# Antibody substitutions against a mycobacterial DUF732 protein

The binder, an antibody Fv, covers a largely helical face of a DUF732 domain-containing protein from the Mycobacterium ulcerans group. This surface combines an alanine-rich nonpolar patch with a charged edge. All structures and binding effects described here are computed, not measured.

Target: MPTHDAFLVALGKAGITYPDAARAIAAAKWICQQVNNGTQTVDVVKQVQSSNSGLQEDGAAKFTAIAANAYCPAILSGHGANPPG

Starting design: VH: EVQLQESGPSLVKPSQTLSLTCSVTGDSITKNSWSWIRKFPGNKLEYMGYITDDGGTGYHPSLKSRISITRDTSKNQYYLQLNSVTTEDTATYYCARSGLDYWGQGTSVTVSS VL: DIVLTQSPATLSVTPGDSVSLSCRASQSVGIFLHWYQQKSHESPRLLIKYIFVRNSGIPSRFSGSGSGTDFTLSINSVETEDFGMYFCQQSEEEPYTFGGGTKLEIK

Predicted complex (target, then binder):
């Protein structure tokens, strides 16, 4: 299954709504960039929450993990850096 | 800050009904889902069930025939009722917000003659 | 039911040691794997949710990793207040289940 389709399906199963698919995907890629650059997950989640006023902290945390699993699964293994930019 | 507090009896006789109350402050029980969890002797945790923001419930299959979770939105409380208890229901009972990010202090319940 | 198997059952360490606690699921739980700490006479405390997202207020020495069925809680430089029980929990499918726990104790 294509990565974008799997990602959007996972958001739907988690009960996370989004304004449109392109913005959700862009947010997911932004999350991956932040974590790969060393930003702490607490801070990434706060930013996701603050940028999406309808999203509670747990929803933002869930979105962050779904995004990482879809687009940057290496950071889930404890190796967060992505050597090529 | 969200706080939860369990209350109820610490001793219940076999075949009786265990009834516990969770009092919630700092959040409305109609805006989240709420859970009951118990810890048996030997440090085994069991997720018993939940009540949703609109009053729907879900129960652990092994308890489904004897468990009931209800609420009183005017008191901001939700309740556990466990019928026909046996000594195997002896545990510490916790209420918790869904996501298990806030827990009550726990209440120890012994089922004994 | 999804069975979560934690190992080791007990881990004896000196403050300052770094440790890893294992949780293995009987089938994939996706991202729905969470970690709790419970000290004697206290309620469980949520440490990590969704594999790697640290809960608010949790020290940065705690981190989570893993995928699919194999998950790890890491504590970098154990402090005296970290001794106690650690549980993993899955919320992928009902009934939600907990692991049997790992006791972290002073050597």
């Amino acid at each position: 299954m294509p990565t974008h389709d799997a990602f959007l399906v996972a958001l739907g199963k988690a009960g996370i709504t989004y304004p449109d698919a392109a913005r959700a995907i862009a947010a997911a890629k932004w999350i991956c960039q932040q974590v790969n650059n060393g930003t702490q997950t607490v801070d990434v989640v706060k930013q996701v929450q603050s940028s999406n006023s309808g999203l509670q902290e747990d929803g933002a945390a869930k979105f962050t993990a779904i995004a990482a699993n879809a687009y940057c699964p290496a950071i889930l293994s404890g190796h967060g850096a992505n050597p090529p930019g | 800050e969200v706080q939860l507090q369990e209350s109820g009896p610490s001793l219940v006789k076999p075949s009786q009904t265990l009834s516990l109350t969770c009092s919630v402050t700092g959040d409305s029980i109609t805006k989240n889902s709420w859970s009951w969890i118990r810890k048996f002797p030997g440090n085994k945790l069991e997720y018993m069930g939940y009540i949703t923001d609109d009053g729907g419930t879900g129960y652990h299959p092994s308890l489904k025939s004897r468990i009931s979770i209800t609420r009183d939105t005017s008191k901001n409380q939700y309740y556990l009722q466990l019928n026909s208890v046996t000594t195997e229901d002896t545990a510490t009972y916790y209420c918790a917000r869904s996501g298990l990010d806030y827990w009550g202090q726990g209440t120890s319940v012994t089922v004994s003659s | 039911d999804i069975v979560l198997t934690q190992s080791p059952a007990t881990l004896s360490v000196t403050p300052g040691d770094s440790v890893s606690l294992s949780c293995r699921a009987s089938q994939s739980v996706g991202i729905f794997l969470h970690w709790y700490q419970q000290k004697s006479h206290e309620s469980p405390r949520l440490l990590i949710k969704y594999i790697f997202v640290r809960n608010s207020g949790i020290p940065s020495r705690f981190s989570g990793s893993g995928s699919g069925t194999d998950f790890t809680l890491s504590i970098n430089s154990v402090e005296t207040e970290d001794f106690g029980m650690y549980f993993c929990q899955q919320s992928e499918e009902e009934p939600y289940t907990f692991g049997g726990g790992t006791k972290l104790e002073i050597k």

Numbering is sequential along each chain. The light chain makes the starting interface: its F52 lies against target T41, A65, A68, I75 and L76, while its K49 and Y50 engage target D58. Each step modifies the incumbent, the best design so far, and is compared with it.

## Step 1: light-chain V53I/R54L

Predicted binding is unchanged by V53I/R54L, and the incumbent stays. The larger I53 packs against target V45, A61, T64 and A65, where valine makes only glancing contacts. However, L54 gives up arginine's hydrogen bonds to target Q40 and T41, and light-chain K49 loses its salt bridge to target D58. Gains and losses may cancel.

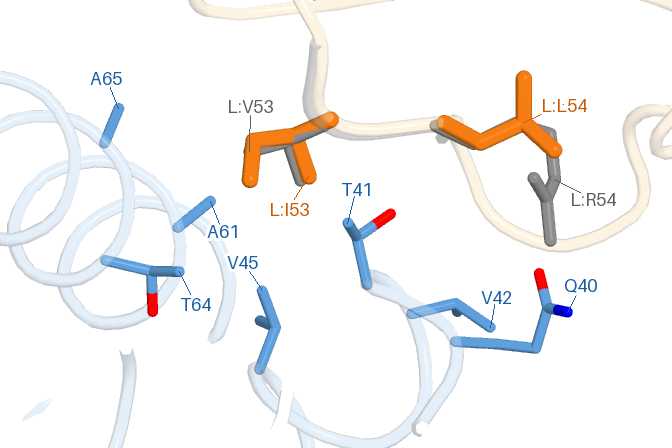
Light-chain V53I/R54L with target Q40, T41, V45 and A61; old side chains are gray, new ones orange and target residues blue. Each close-up shows one of several predicted models, with close polar atoms joined by dashes; the description keeps to bonds found in a majority of the models.

## Step 2: light-chain I31F

The calculation strongly disfavors I31F, which is dropped. Isoleucine rests on target A65, I66 and N69, whereas the variant has no reliable placement. An aromatic ring is probably too bulky against this helix.

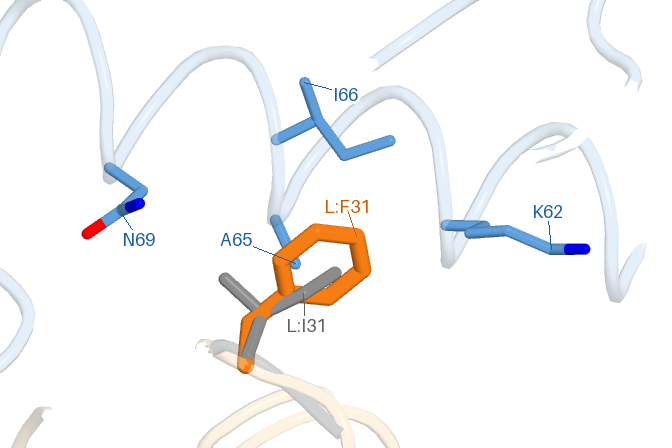
Light-chain I31F with target A65, I66 and N69.

## Step 3: light-chain F32H/F52D

With F32H/F52D, the model finds binding far less likely, and neither substitution is kept. The original rings pack against target K62 and the nonpolar patch, respectively, and no dependable pose survives their replacement. Burying aspartate in that patch should be costly, although histidine may contribute.

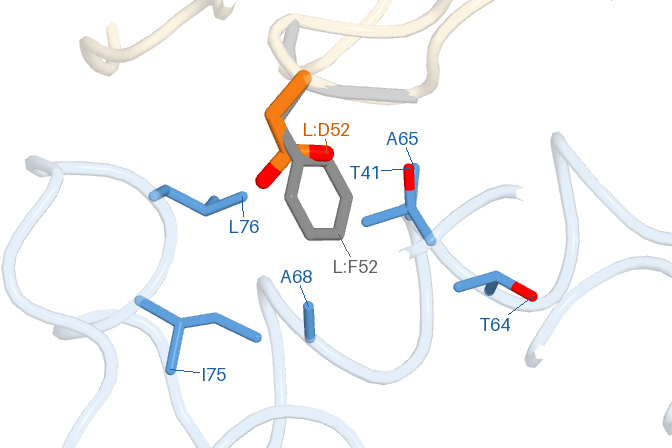
Light-chain F52D with target A65, A68, I75 and L76.

## Step 4: heavy-chain D53S

D53S leaves predicted binding about the same and is not adopted. Neither residue holds a contact with the target, consistent with a position outside the interface.

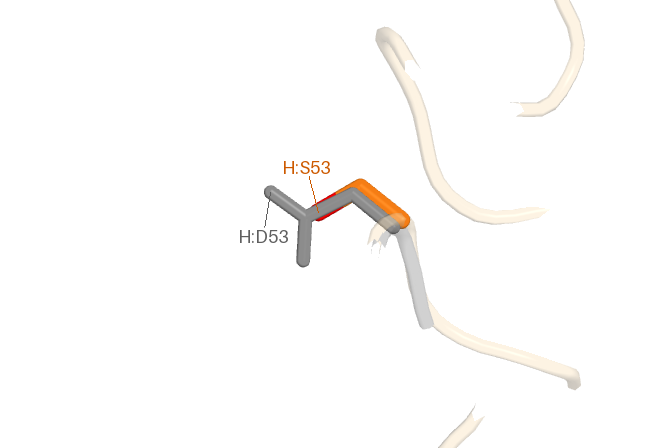
Heavy-chain D53S, with no target residue close enough to draw.

## Step 5: heavy-chain G99S and light-chain F52Y

G99S/F52Y sharply reduces predicted binding and is discarded. The variant cannot be placed with confidence. Heavy-chain G99 has no stable contact to lose, so suspicion falls on tyrosine's hydroxyl in the nonpolar patch, but the effects are not separated.

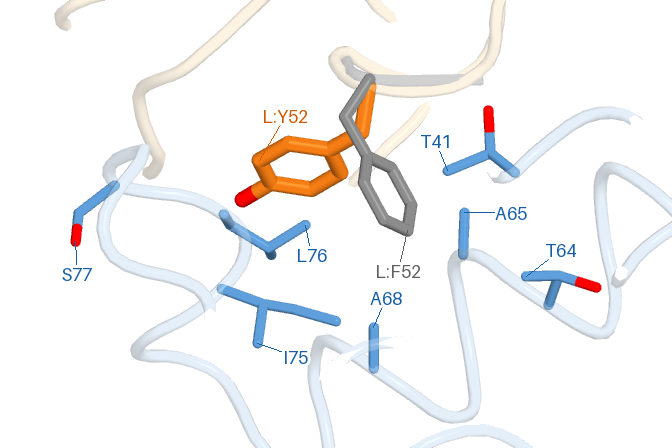
Light-chain F52Y with target T41, A68, I75 and L76.

## Step 6: light-chain K49Y/R54K

K49Y/R54K is heavily disfavored by the calculation, so the incumbent stands. Tyrosine cannot reproduce the salt bridges from K49 to target E57 and D58, and lysine may not replace arginine's hydrogen bond to target Q40. The pose is too uncertain to show which matters.

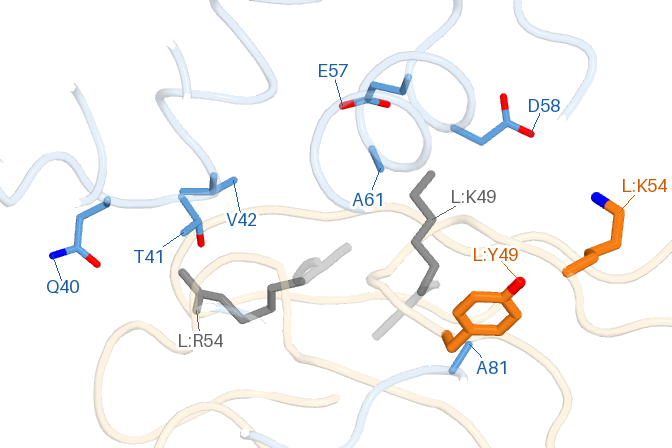
Light-chain K49Y/R54K with target Q40, T41, E57 and D58.

## Step 7: heavy-chain G99T

G99T improves predicted binding and gives a new incumbent. Glycine makes no lasting contact, whereas threonine packs against target D58. Its short, branched side chain appears to fill a space beside a residue the light chain already holds.

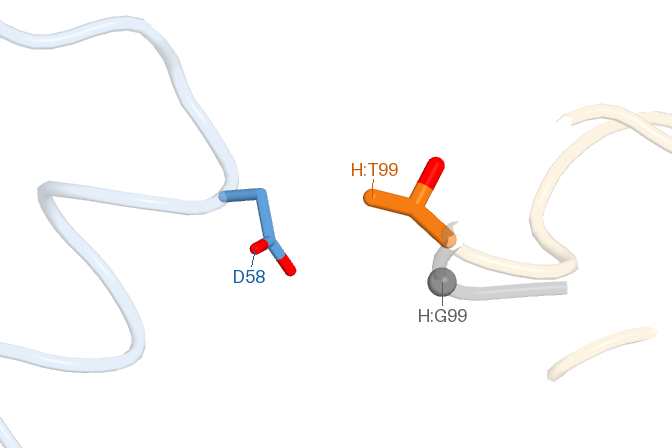
Heavy-chain G99T with target D58.

## Step 8: heavy-chain T99K and light-chain Y50N

By the model, T99K/Y50N is much less likely to bind, and it is set aside. Both original residues contact target D58, and Y50 also covers target A61, K62 and A65. In the altered pose, K99 meets target A74 while N50 only grazes target A65 and L76. Lysine thus forms no salt bridge with the aspartate.

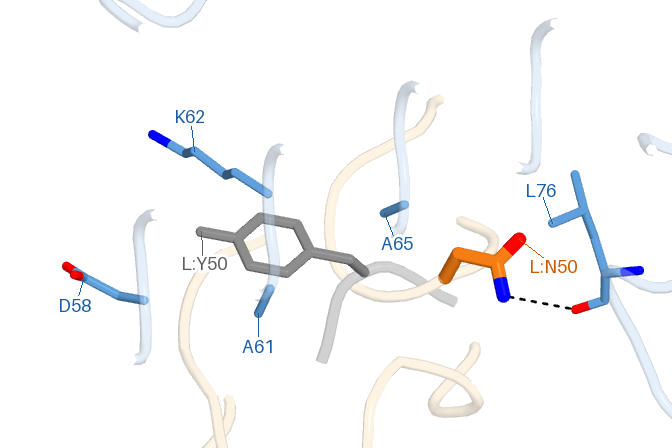
Light-chain Y50N with target D58, A61, K62, A65 and L76.

## Step 9: light-chain K49R/Y50H

Predicted binding falls steeply with K49R/Y50H, which is rejected. No credible pose emerges. Arginine preserves the charge facing target E57 but changes its shape, and histidine is probably too short to reproduce tyrosine's hydrogen bond to target D58. Either could be responsible.

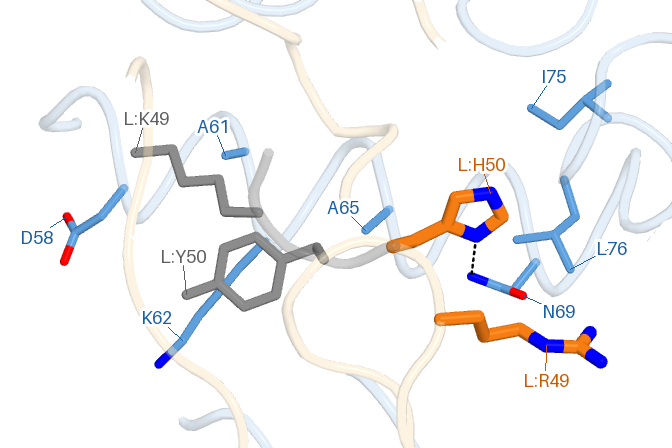
Light-chain K49R/Y50H with target D58, A61, K62 and A65.

## Step 10: light-chain F52T

F52T alone greatly reduces predicted binding, and phenylalanine is retained. The variant lacks a well-defined pose. Threonine is presumably too small and polar to span the patch from target T41 to L76.

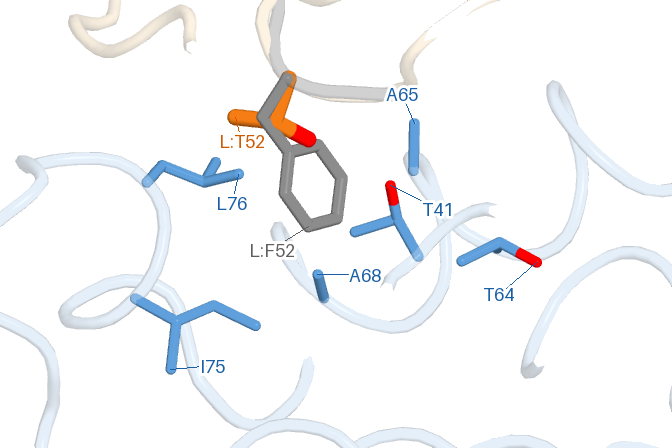
Light-chain F52T with target T41, A65, A68, I75 and L76.

## Step 11: light-chain I31P/F52R

The model rates I31P/F52R far less likely to bind, leaving the incumbent in place. Both original residues lie on target A65, and the variant's placement is unresolved. Proline may distort its loop, while arginine would bring charge to a nonpolar surface.

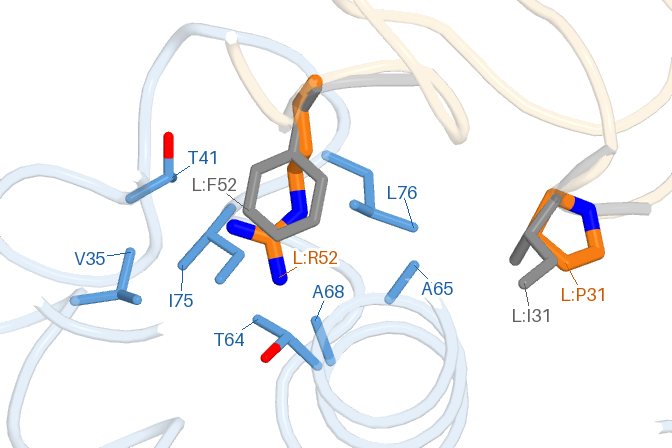
Light-chain I31P/F52R with target A65, A68, I75 and L76.

## Step 12: heavy-chain T99Y and light-chain Y50V/N55S

T99Y/Y50V/N55S is disfavored by the calculation and is not carried forward. The pose shifts: Y99 lies on target L76 and S77, V50 on target A65 and L76, and S55 loses asparagine's faint contact with target V42. As in step 8, positions 99 and 50 both leave target D58, which may explain the decline.

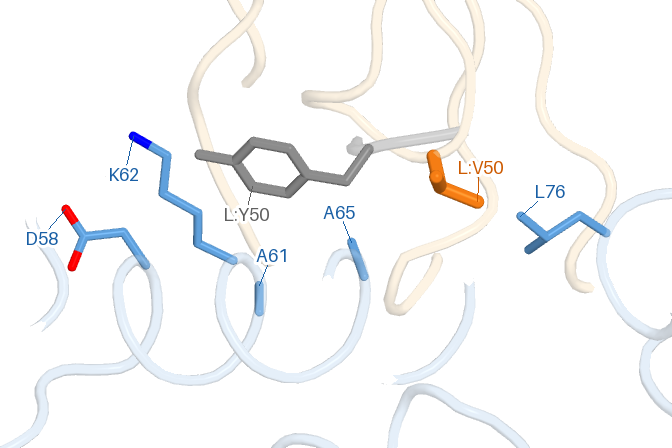
Light-chain Y50V with target D58, A61, K62, A65 and L76.

## Step 13: light-chain F52I/E92L

F52I/E92L makes binding much less likely in the model, and both substitutions are dropped. No trustworthy pose is found. Isoleucine is nonpolar but lacks the ring's broad face, suggesting that shape matters. Leucine also removes a negative charge that lightly touches target K13, so the cause remains open.

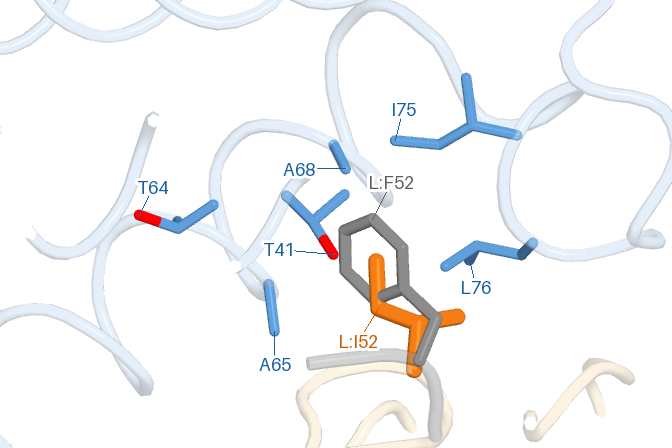
Light-chain F52I with target A65, A68, I75 and L76.

## Step 14: light-chain K49E/Y50R/I51M

Predicted binding is severely reduced by K49E/Y50R/I51M, and the incumbent remains. Glutamate would face target E57 with like charge, arginine removes the ring lying along the helix, and methionine replaces a residue that brushes target L76. Without a settled pose, these explanations are tentative.

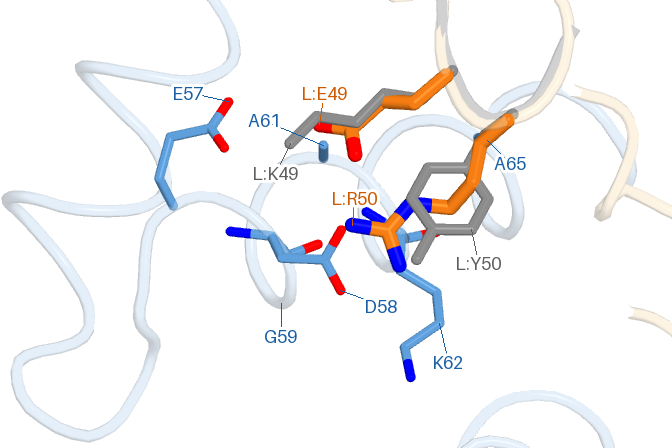
Light-chain K49E/Y50R with target E57, D58, A61 and K62.

## Step 15: light-chain I31V/R54S

The calculation favors I31V/R54S, and this variant becomes the incumbent. Valine keeps contact with target A65 and N69 but not I66. Serine preserves the backbone hydrogen bond to target T41 while shedding arginine's contacts with target Q40 and V42. These losses do not explain the gain, and neither substitution can be credited alone.

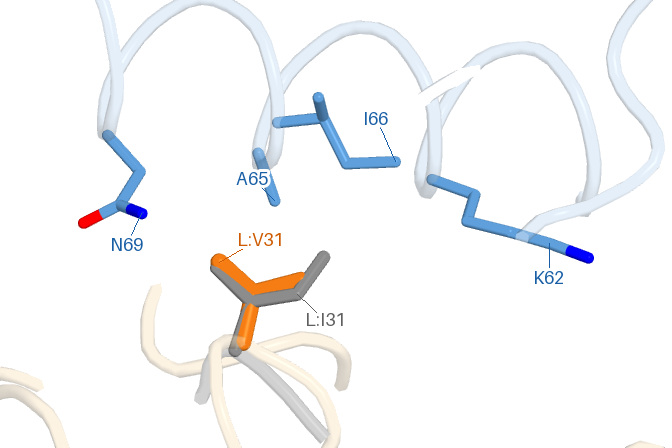
Light-chain I31V with target A65, I66 and N69.

## Step 16: light-chain G30E/F32Y/N55Q

G30E/F32Y/N55Q is more likely to bind, by the model, and takes over as incumbent. E30 forms a salt bridge with target K13 where glycine has no steady contact. Y32 maintains the ring's packing on target K62, and Q55 newly skims target E57. The charge pair is a plausible source of the gain, but is not tested separately.

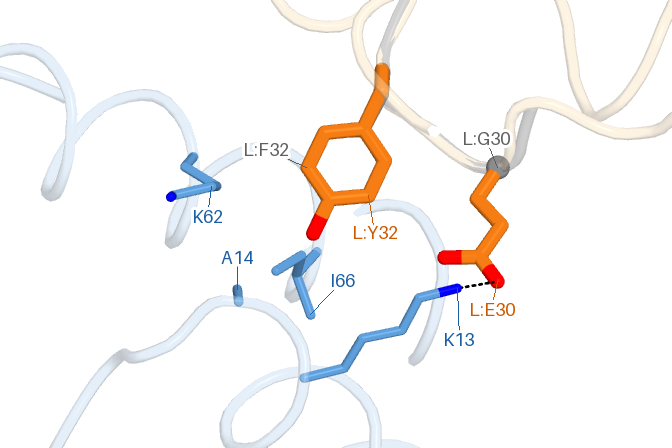
Light-chain G30E/F32Y with target K13, A14, K62 and I66.

## Step 17: light-chain K49D/I51V

K49D/I51V greatly lowers predicted binding and is not kept. Salt bridges to target E57 and D58 give way to a like charge near D58, while V51 still packs on target L76. Light-chain S65 gains contact with target S77, but light-chain F52 loses target V35 and T64, and light-chain V53 loses target A61. Repulsion is the likeliest cause.

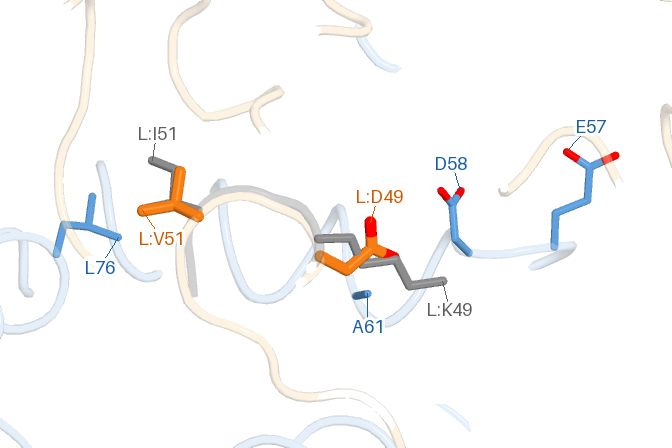
Light-chain K49D/I51V with target E57, D58, A61 and L76.

## Final design

The best design comes from step 16 and carries heavy-chain G99T with light-chain G30E/I31V/F32Y/R54S/N55Q. Its predicted binding is far better than that of the starting design, and its interface is modelled with confidence.

Final sequence: VH: EVQLQESGPSLVKPSQTLSLTCSVTGDSITKNSWSWIRKFPGNKLEYMGYITDDGGTGYHPSLKSRISITRDTSKNQYYLQLNSVTTEDTATYYCARSTLDYWGQGTSVTVSS VL: DIVLTQSPATLSVTPGDSVSLSCRASQSVEVYLHWYQQKSHESPRLLIKYIFVSQSGIPSRFSGSGSGTDFTLSINSVETEDFGMYFCQQSEEEPYTFGGGTKLEIK

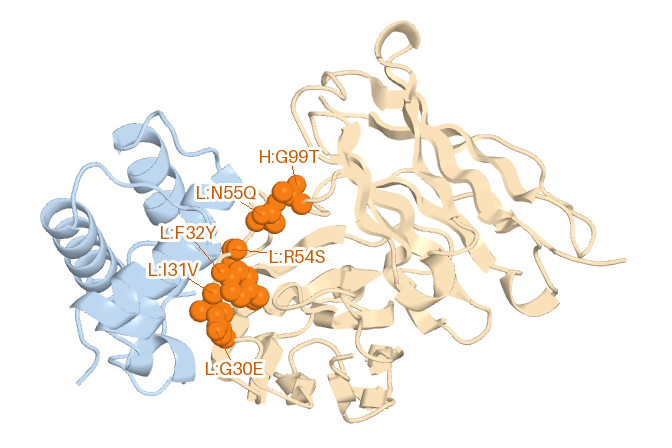
The final complex, with the target pale blue, the binder pale orange and side chains that differ from the start as orange spheres.

## What the target wants from a binder

The predictions favor phenylalanine at light-chain 52, covering the nonpolar patch around target A65, A68, I75 and L76. Every variant replacing it fares far worse, although only threonine is tested alone.

At target E57 and D58, they favor light-chain K49 for charge pairing and light-chain Y50 for a hydrogen bond and ring packing, though neither is changed in isolation. The compact heavy-chain T99 adds packing here and is the only gain traced to a single substitution.

Elsewhere on the light chain, the favored design has a small branched residue at 31, an aromatic ring at 32 against target K62, and glutamates at 30 and 92 paired with target K13. Backbone hydrogen bonds join light-chain S54 and G66 to target T41 and L76, respectively, and arginine at 54 appears dispensable.

The calculations argue against a bulky ring at light-chain 31, small, polar or charged replacements at light-chain 52, and acidic side chains facing target E57 and D58.